# Mutating a minibinder against a DUF1273 domain-containing protein

Target, a DUF1273 domain-containing protein from Bacillota: MDIFRVSFIGHRVVYEYRQVEEELDEVIELLHRKYGFIDFNVGRNGEFDELATQAVRRFRREWEEWCELTLVEPYPVANLDIIEKSYDSVIIPTDRKCHYKAAIGERNKWLAENCDMMVVYIKRDYGGAYKCYKYAQELGVPIMNIADNIKNNYEK

Starting minibinder: DPIVAAADDPAEAFDLLRLLYDRRGGTNPRRLERAYRVLARLAESDDDSFVFRDANGTTYRMTRRRVKRMARLIRAALAAS

Predicted starting complex, target first:
Amino acid sequence: MDIFRVSFIGHRVVYEYRQVEEELDEVIELLHRKYGFIDFNVGRNGEFDELATQAVRRFRREWEEWCELTLVEPYPVANLDIIEKSYDSVIIPTDRKCHYKAAIGERNKWLAENCDMMVVYIKRDYGGAYKCYKYAQELGVPIMNIADNIKNNYEK
Amino acid sequence: DPIVAAADDPAEAFDLLRLLYDRRGGTNPRRLERAYRVLARLAESDDDSFVFRDANGTTYRMTRRRVKRMARLIRAALAAS
Repeated sequence: MDIFRVSFIGHRVVYEYRQVEEELDEVIELLHRKYGFIDFNVGRNGEFDELATQAVRRFRREWEEWCELTLVEPYPVANLDIIEKSYDSVIIPTDRKCHYKAAIGERNKWLAENCDMMVVYIKRDYGGAYKCYKYAQELGVPIMNIADNIKNNYEK
Repeated sequence: DPIVAAADDPAEAFDLLRLLYDRRGGTNPRRLERAYRVLARLAESDDDSFVFRDANGTTYRMTRRRVKRMARLIRAALAAS
């Protein structure tokens, strides 16, 4: 049994919501057809993370036996016992000595280091998501950038 | 630590962690049988979630639903091999 692992990373702000939702649904379906069972790693740090999480939840409603939704948090949170009910697993990479800003960066590195593929939303050459995207490229991780398939002229 | 408490052998707990979170560890039938025994024991528990930590200090929380699903998947893989 092989579990294919997909990590999602993207900007905190997303402008083309409907197109991003549609592309995420198409990518998830494509990956399922190609790889079968997938463990999807998501965060909770911005709009792309939320869109990715909701796309996996839409897929899971039809294909529950074919996926897992894994939350990867930078640090423990107070209401984790409630939050975890919406996920199949929660991972907290605790190897990091962190104040707030460092913890998210280290969690992002973990996401790149612990997947077979990344699905990203990268439109700008700055910020934490961009840094993680460059790190994943250095690691040689296969990457699909949702932003490459988005037509800005229609969605603003 | 519920996963340690459910395992008869610490090596079985380690094999479960390797199967679930190490991409390269999942196809050896002996490892799958060991992981299945741990998952089956967790599934008999009344707990809704399970917490364990690897040697690097990474914390994993796994829901009862995931435990049951992974047990079914591993059993099917063993039957097919």

All structures and binding effects described here are predicted by computation, and none was measured experimentally.

## L73R

Q: The binder's Leu73, in helix 4, rests against the target's Phe37. What happens when it becomes arginine?

A: The modelled interaction gets stronger. Arg73 still lies against Phe37 and also reaches the target's Met1. Its long stem can probably do leucine's packing job, while its charged tip may suit the target's nearby Asp2 and Glu65. This candidate becomes the parent, the design on which further mutations are made.

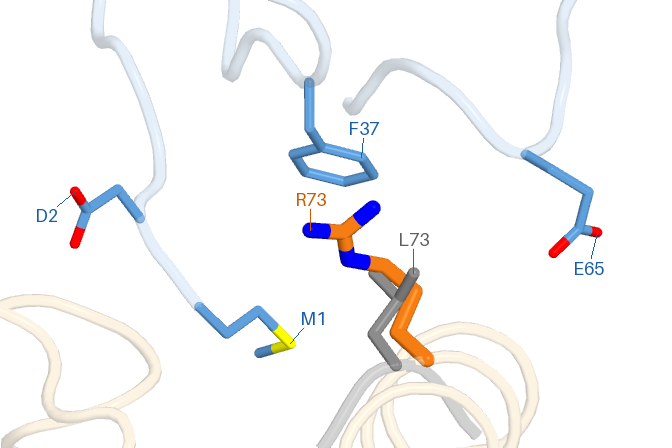
L73R, with the old side chain in gray, the new one in orange, and the target's Met1, Asp2, Phe37 and Glu65 in blue. In every panel, a dashed line is a polar contact in that particular model; the text goes by what most predictions agree on, which may be fewer bonds.

## L20W

Q: Leu20, in the binder's helix 2, hydrogen bonds through its backbone to the target's Arg5. How does tryptophan fare here?

A: It underperforms in silico, so the parent stays. Trp20 has no lasting contact with the target, and the binder's Arg23 and Gly26 lose backbone-directed hydrogen bonds to the target's Cys115 and Met1, respectively. The bulky ring may disturb the way this helix and the following loop sit.

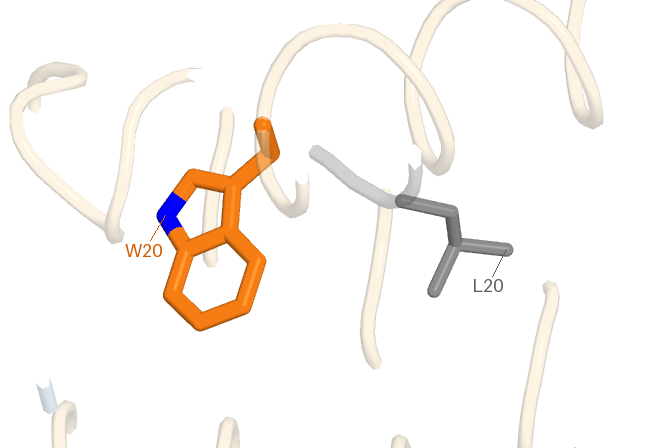
L20W, with the old binder laid onto the new pose and no target residue near enough to draw.

## G25H

Q: Gly25, in a binder loop, only grazes the target's Met1 and Asp2. Does a histidine side chain make a difference?

A: The mutation is predicted to be harmless but brings no gain, and it is not kept. His25 finds no consistent partner, which suggests that this position contributes little.

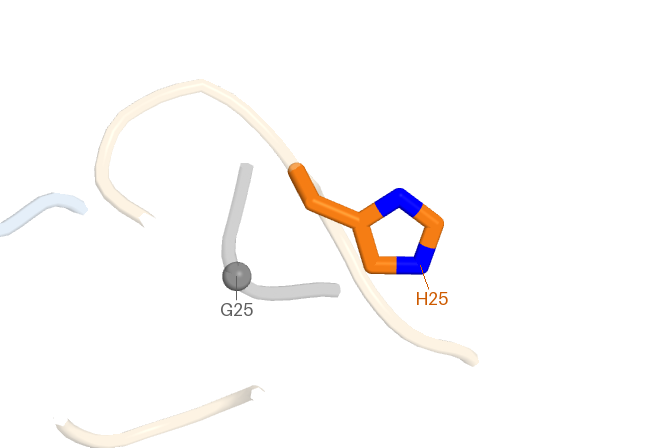
G25H, with the old binder superimposed on the new pose and no target residue in range.

## R65K

Q: The binder's Arg65, in helix 4, forms a salt bridge with the target's Asp88 but also sits near the like-charged target residue Arg60. What does lysine do in its place?

A: Predicted binding stays about level, and the parent is unchanged. Lys65 packs and pairs with the target's Glu64 instead. Exchanging one acidic partner for another appears to be an even trade.

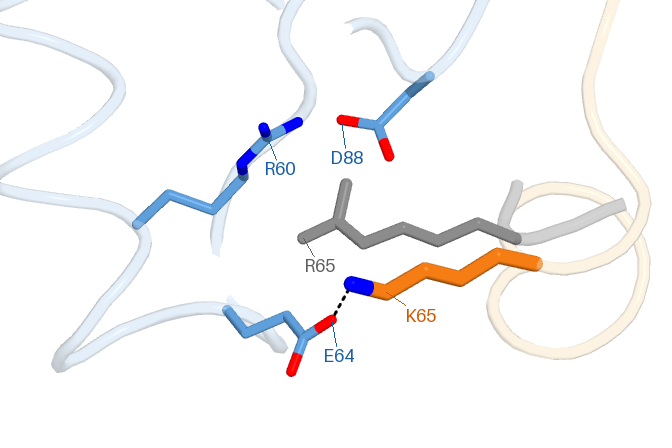
R65K beside the target's Arg60, Glu64 and Asp88.

## R73Y

Q: The parent's Arg73 lies against the target's Met1 and Phe37. How does an aromatic tyrosine compare?

A: Tyrosine is predicted to diminish binding, so arginine stays. Tyr73 touches the same residues, although the binder's Gly26 loses its backbone hydrogen bond to Met1. Since both leucine and tyrosine trail arginine, positive charge or flexibility probably matters here in addition to packing.

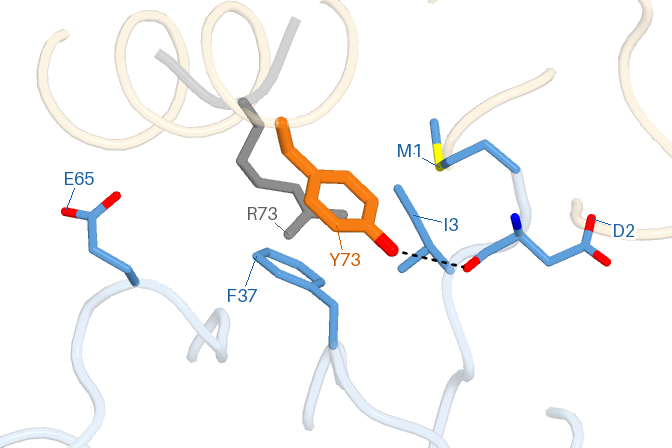
R73Y among the target's Met1, Asp2, Ile3, Phe37 and Glu65.

## L20V

Q: The binder's Leu20 meets the target through a backbone hydrogen bond to Arg5. What if it is shortened to valine?

A: This candidate outperforms the parent in silico and replaces it. The contacts do not explain why: Val20 has no persistent target partner, the binder's Arg23 loses its salt bridge to the target's Asp116, and the Gly26 bond to Met1 disappears. Taken with tryptophan, the result hints that a smaller side chain lets this part of the binder settle better.

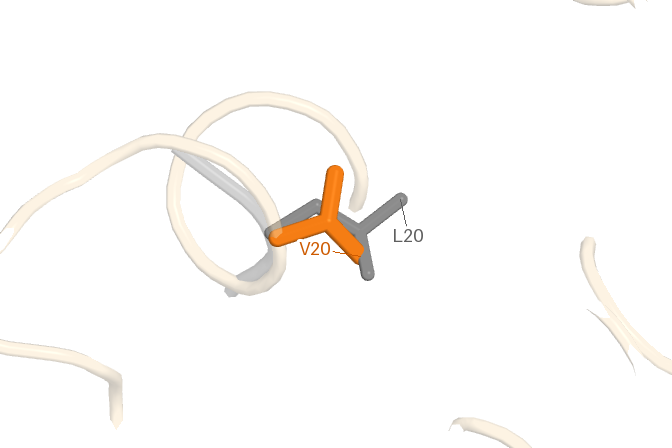
L20V, with no target residue close enough to show.

## Y60W

Q: Tyr60, on the binder's strand 2, packs against the target's Ile91. What comes of enlarging it to tryptophan?

A: The modelled interaction gets weaker, and Tyr60 is retained. Trp60 keeps Ile91 and also reaches the target's Trp110, so added contact is no guarantee of improvement. The larger ring may fit awkwardly where the binder's strand pairs with the target's.

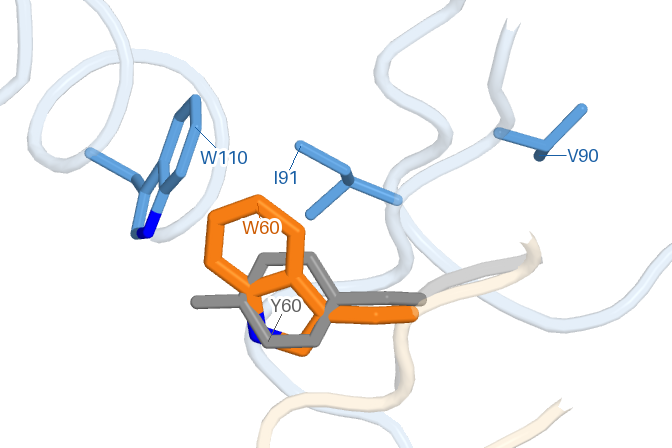
Y60W next to the target's Val90, Ile91 and Trp110.

## A77L

Q: Ala77, in the binder's helix 4, just brushes the target's Met1. What is the effect of leucine?

A: It is predicted to be very harmful and is dropped. Leu77 does pack against Met1, and the binder's Gly26 regains its backbone bond there, but the binder's Ile74 loses its own contact with that methionine. The larger side chain may crowd the target's N-terminus out of a better position.

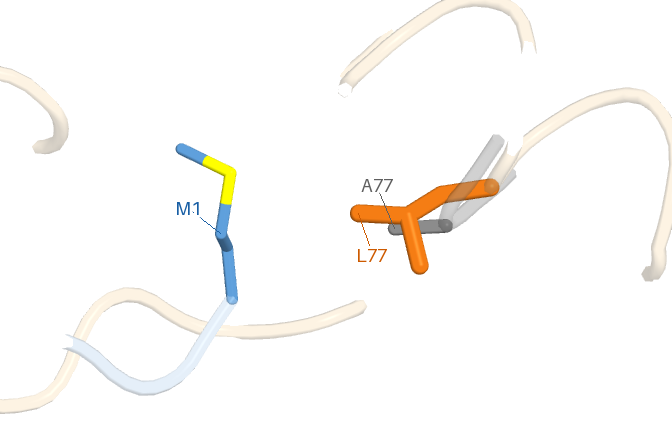
A77L with the target's Met1.

## Y21F

Q: The binder's Tyr21, in helix 2, leans on the target's Ile91 and hydrogen bonds through its backbone to the target's Arg5. Phenylalanine removes its hydroxyl group. Does that matter?

A: The candidate performs about like the parent in silico, and tyrosine stays. Phe21 holds no stable target contact, so the tyrosine's contacts seem to count for little in this parent.

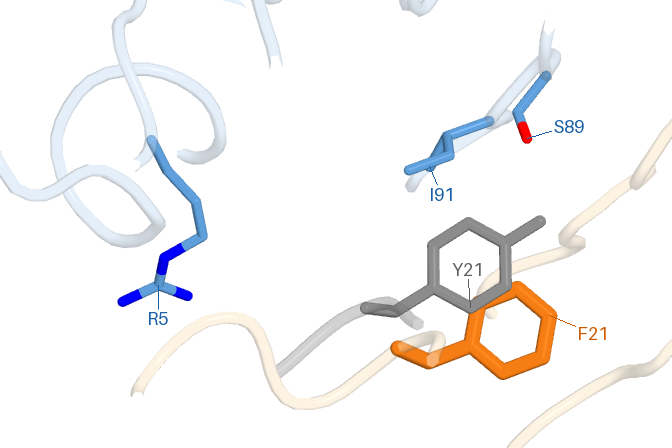
Y21F near the target's Arg5, Ser89 and Ile91.

## R23P

Q: In the parent, the binder's loop residue Arg23 lies against the target's Arg5. How does the design respond to proline?

A: Proline is predicted to boost binding greatly, and this candidate is the new parent. Pro23 packs against the target's Ile3. The binder's Tyr21 gives up its bond to Arg5 and now packs and hydrogen bonds with the target's Ser89, while the binder's Arg66 loses its salt bridge to the target's Glu68.

Proline restricts the backbone, so it may hold the loop in a useful shape while offering a nonpolar surface to Ile3. Relief of charge repulsion is a less certain explanation, because the binder's Arg24 now approaches Arg5.

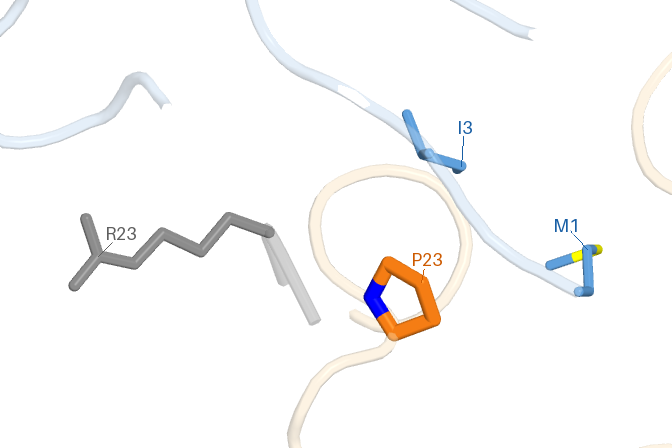
R23P with the target's Met1 and Ile3, the old binder laid onto the new pose.

## P2R

Q: Pro2, in the binder's helix 1, has no regular contact with the target. What follows from making it arginine?

A: The mutation is predicted to be harmful and is not carried forward. Arg2 makes no lasting contact either. Elsewhere, the binder's Met70 shifts from the target's Phe37 and Glu68 toward Met1. The cause is unclear, though proline may help start helix 1 and so support the fold.

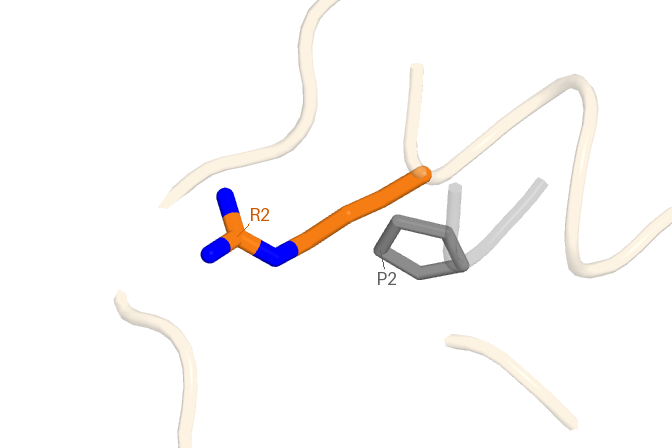
P2R, with no target residue near enough to appear.

## T63S

Q: Thr63, on the binder's strand 2, packs against the target's Glu84 and Asp88 and hydrogen bonds with the Asp88 backbone. Serine lacks its methyl group. How does it do?

A: Serine underperforms in silico, leaving Thr63 in place. Ser63 preserves the Asp88 contacts but no longer touches Glu84, and the binder's Thr58 loses its hydrogen bond to the backbone of the target's Pro93. Threonine's branched side chain probably both fills space and steadies the strand.

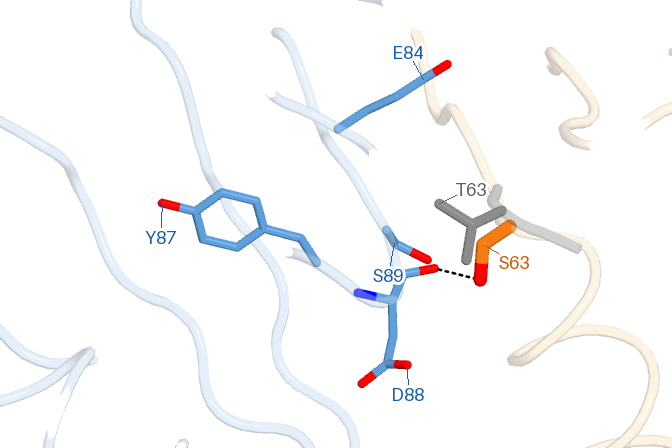
T63S alongside the target's Glu84, Tyr87, Asp88 and Ser89.

## R72M

Q: The binder's Arg72, in helix 4, makes a salt bridge with the target's Glu65. What happens with methionine, which is long but uncharged?

A: The modelled interaction gets much weaker, and the parent stands. Met72 has no dependable partner, and the binder's Met70 comes away from the target's Phe37 and Glu68. The lost charge pair may have helped anchor this helix.

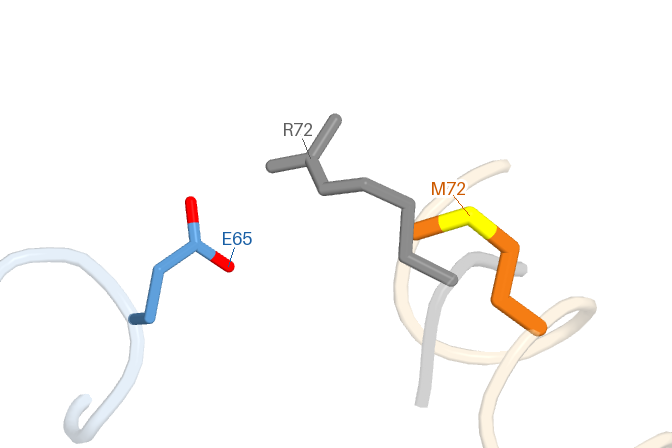
R72M with the target's Glu65.

## R72H

Q: Histidine is shorter than arginine and polar. How does it fare in place of the binder's Arg72, the partner of the target's Glu65?

A: It is predicted to diminish binding sharply, so Arg72 remains. His72 does not engage the target, and the binder's Pro23 loses its contact with the target's Ile3. Histidine is mostly neutral at physiological pH. Together with methionine, it suggests that this position needs both reach and positive charge.

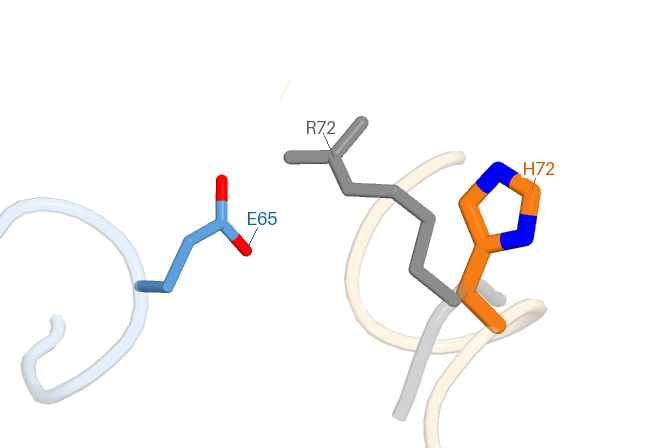
R72H with the target's Glu65.

## R66M

Q: Arg66, in the binder's helix 4, forms a salt bridge with the target's Asp39, hydrogen bonds to its Thr70 and Ser89, and packs against its Glu68 and Asp88. What does methionine change?

A: This candidate underperforms by a wide margin in silico and is set aside. Met66 keeps the packing but loses the salt bridge and hydrogen bonds. This polar, acidic patch seems to call for arginine's charged, hydrogen-donating tip.

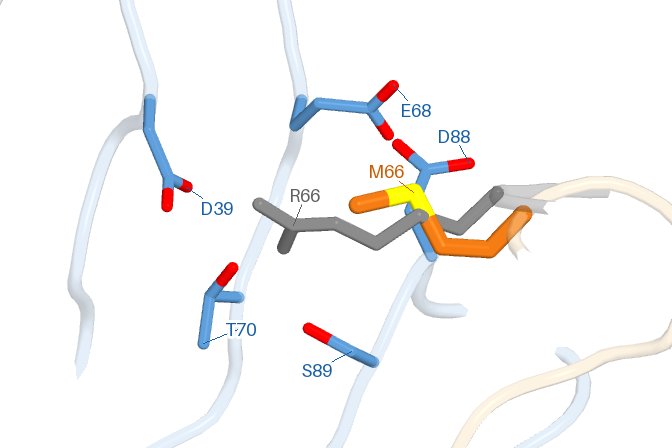
R66M among the target's Asp39, Glu68, Thr70, Asp88 and Ser89.

## D22S

Q: The binder's loop residue Asp22 forms a salt bridge with the target's Arg5. What is the result of substituting serine?

A: The mutation is predicted to be harmless, with no advantage, and the parent is kept. The backbones of the binder's Leu19, Val20 and Ser22 now hydrogen bond to Arg5, which may make up for the missing salt bridge.

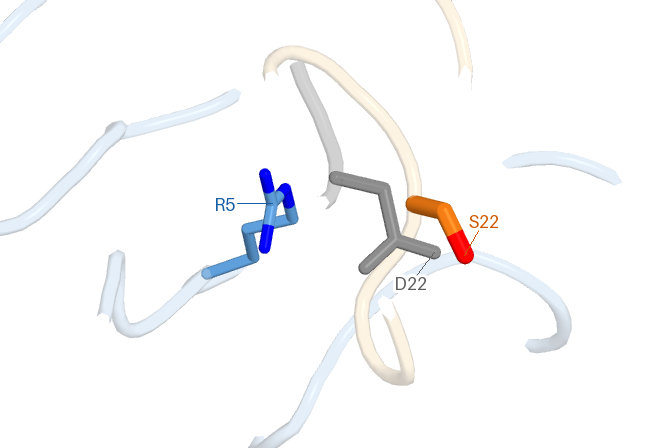
D22S with the target's Arg5.

## What this target wants from a binder

The best design carries L20V/R23P/L73R and far outperforms the starting minibinder in silico, with a confidently predicted interface.

Final sequence: DPIVAAADDPAEAFDLLRLVYDPRGGTNPRRLERAYRVLARLAESDDDSFVFRDANGTTYRMTRRRVKRMARRIRAALAAS

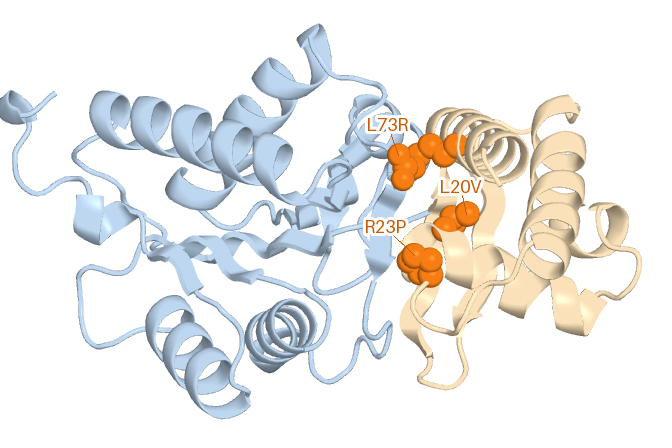
The whole final complex, with the target in pale blue, the binder in pale orange, and the side chains that differ from the start as orange spheres.

The predictions favor a binder strand that pairs with the target's backbone, through Thr59, Arg61 and Thr63 bonding to the target's Ile92, Val90 and Asp88, respectively. On this strand, tyrosine is preferred to tryptophan at position 60, and threonine to serine at 63.

They also favor long, positively charged side chains on the binder's helix 4. Arg66 serves the patch around the target's Asp39, Arg72 reaches its Glu65, and Arg73 covers its Met1 and Phe37. The binder's Arg69, though never varied, pairs with the target's Glu64, Glu68 and Asp88. Binder position 65 accepts either arginine or lysine.

Near the target's N-terminus, the models prefer a compact valine at binder position 20 and a proline at 23, facing the target's Ile3. Positions 21, 22 and 25 tolerate the substitutions tried.

The predicted liabilities are added bulk at binder positions 20, 60 and 77, loss of charge at 66, 72 and 73, and arginine in place of Pro2, even though that residue makes no lasting contact with the target.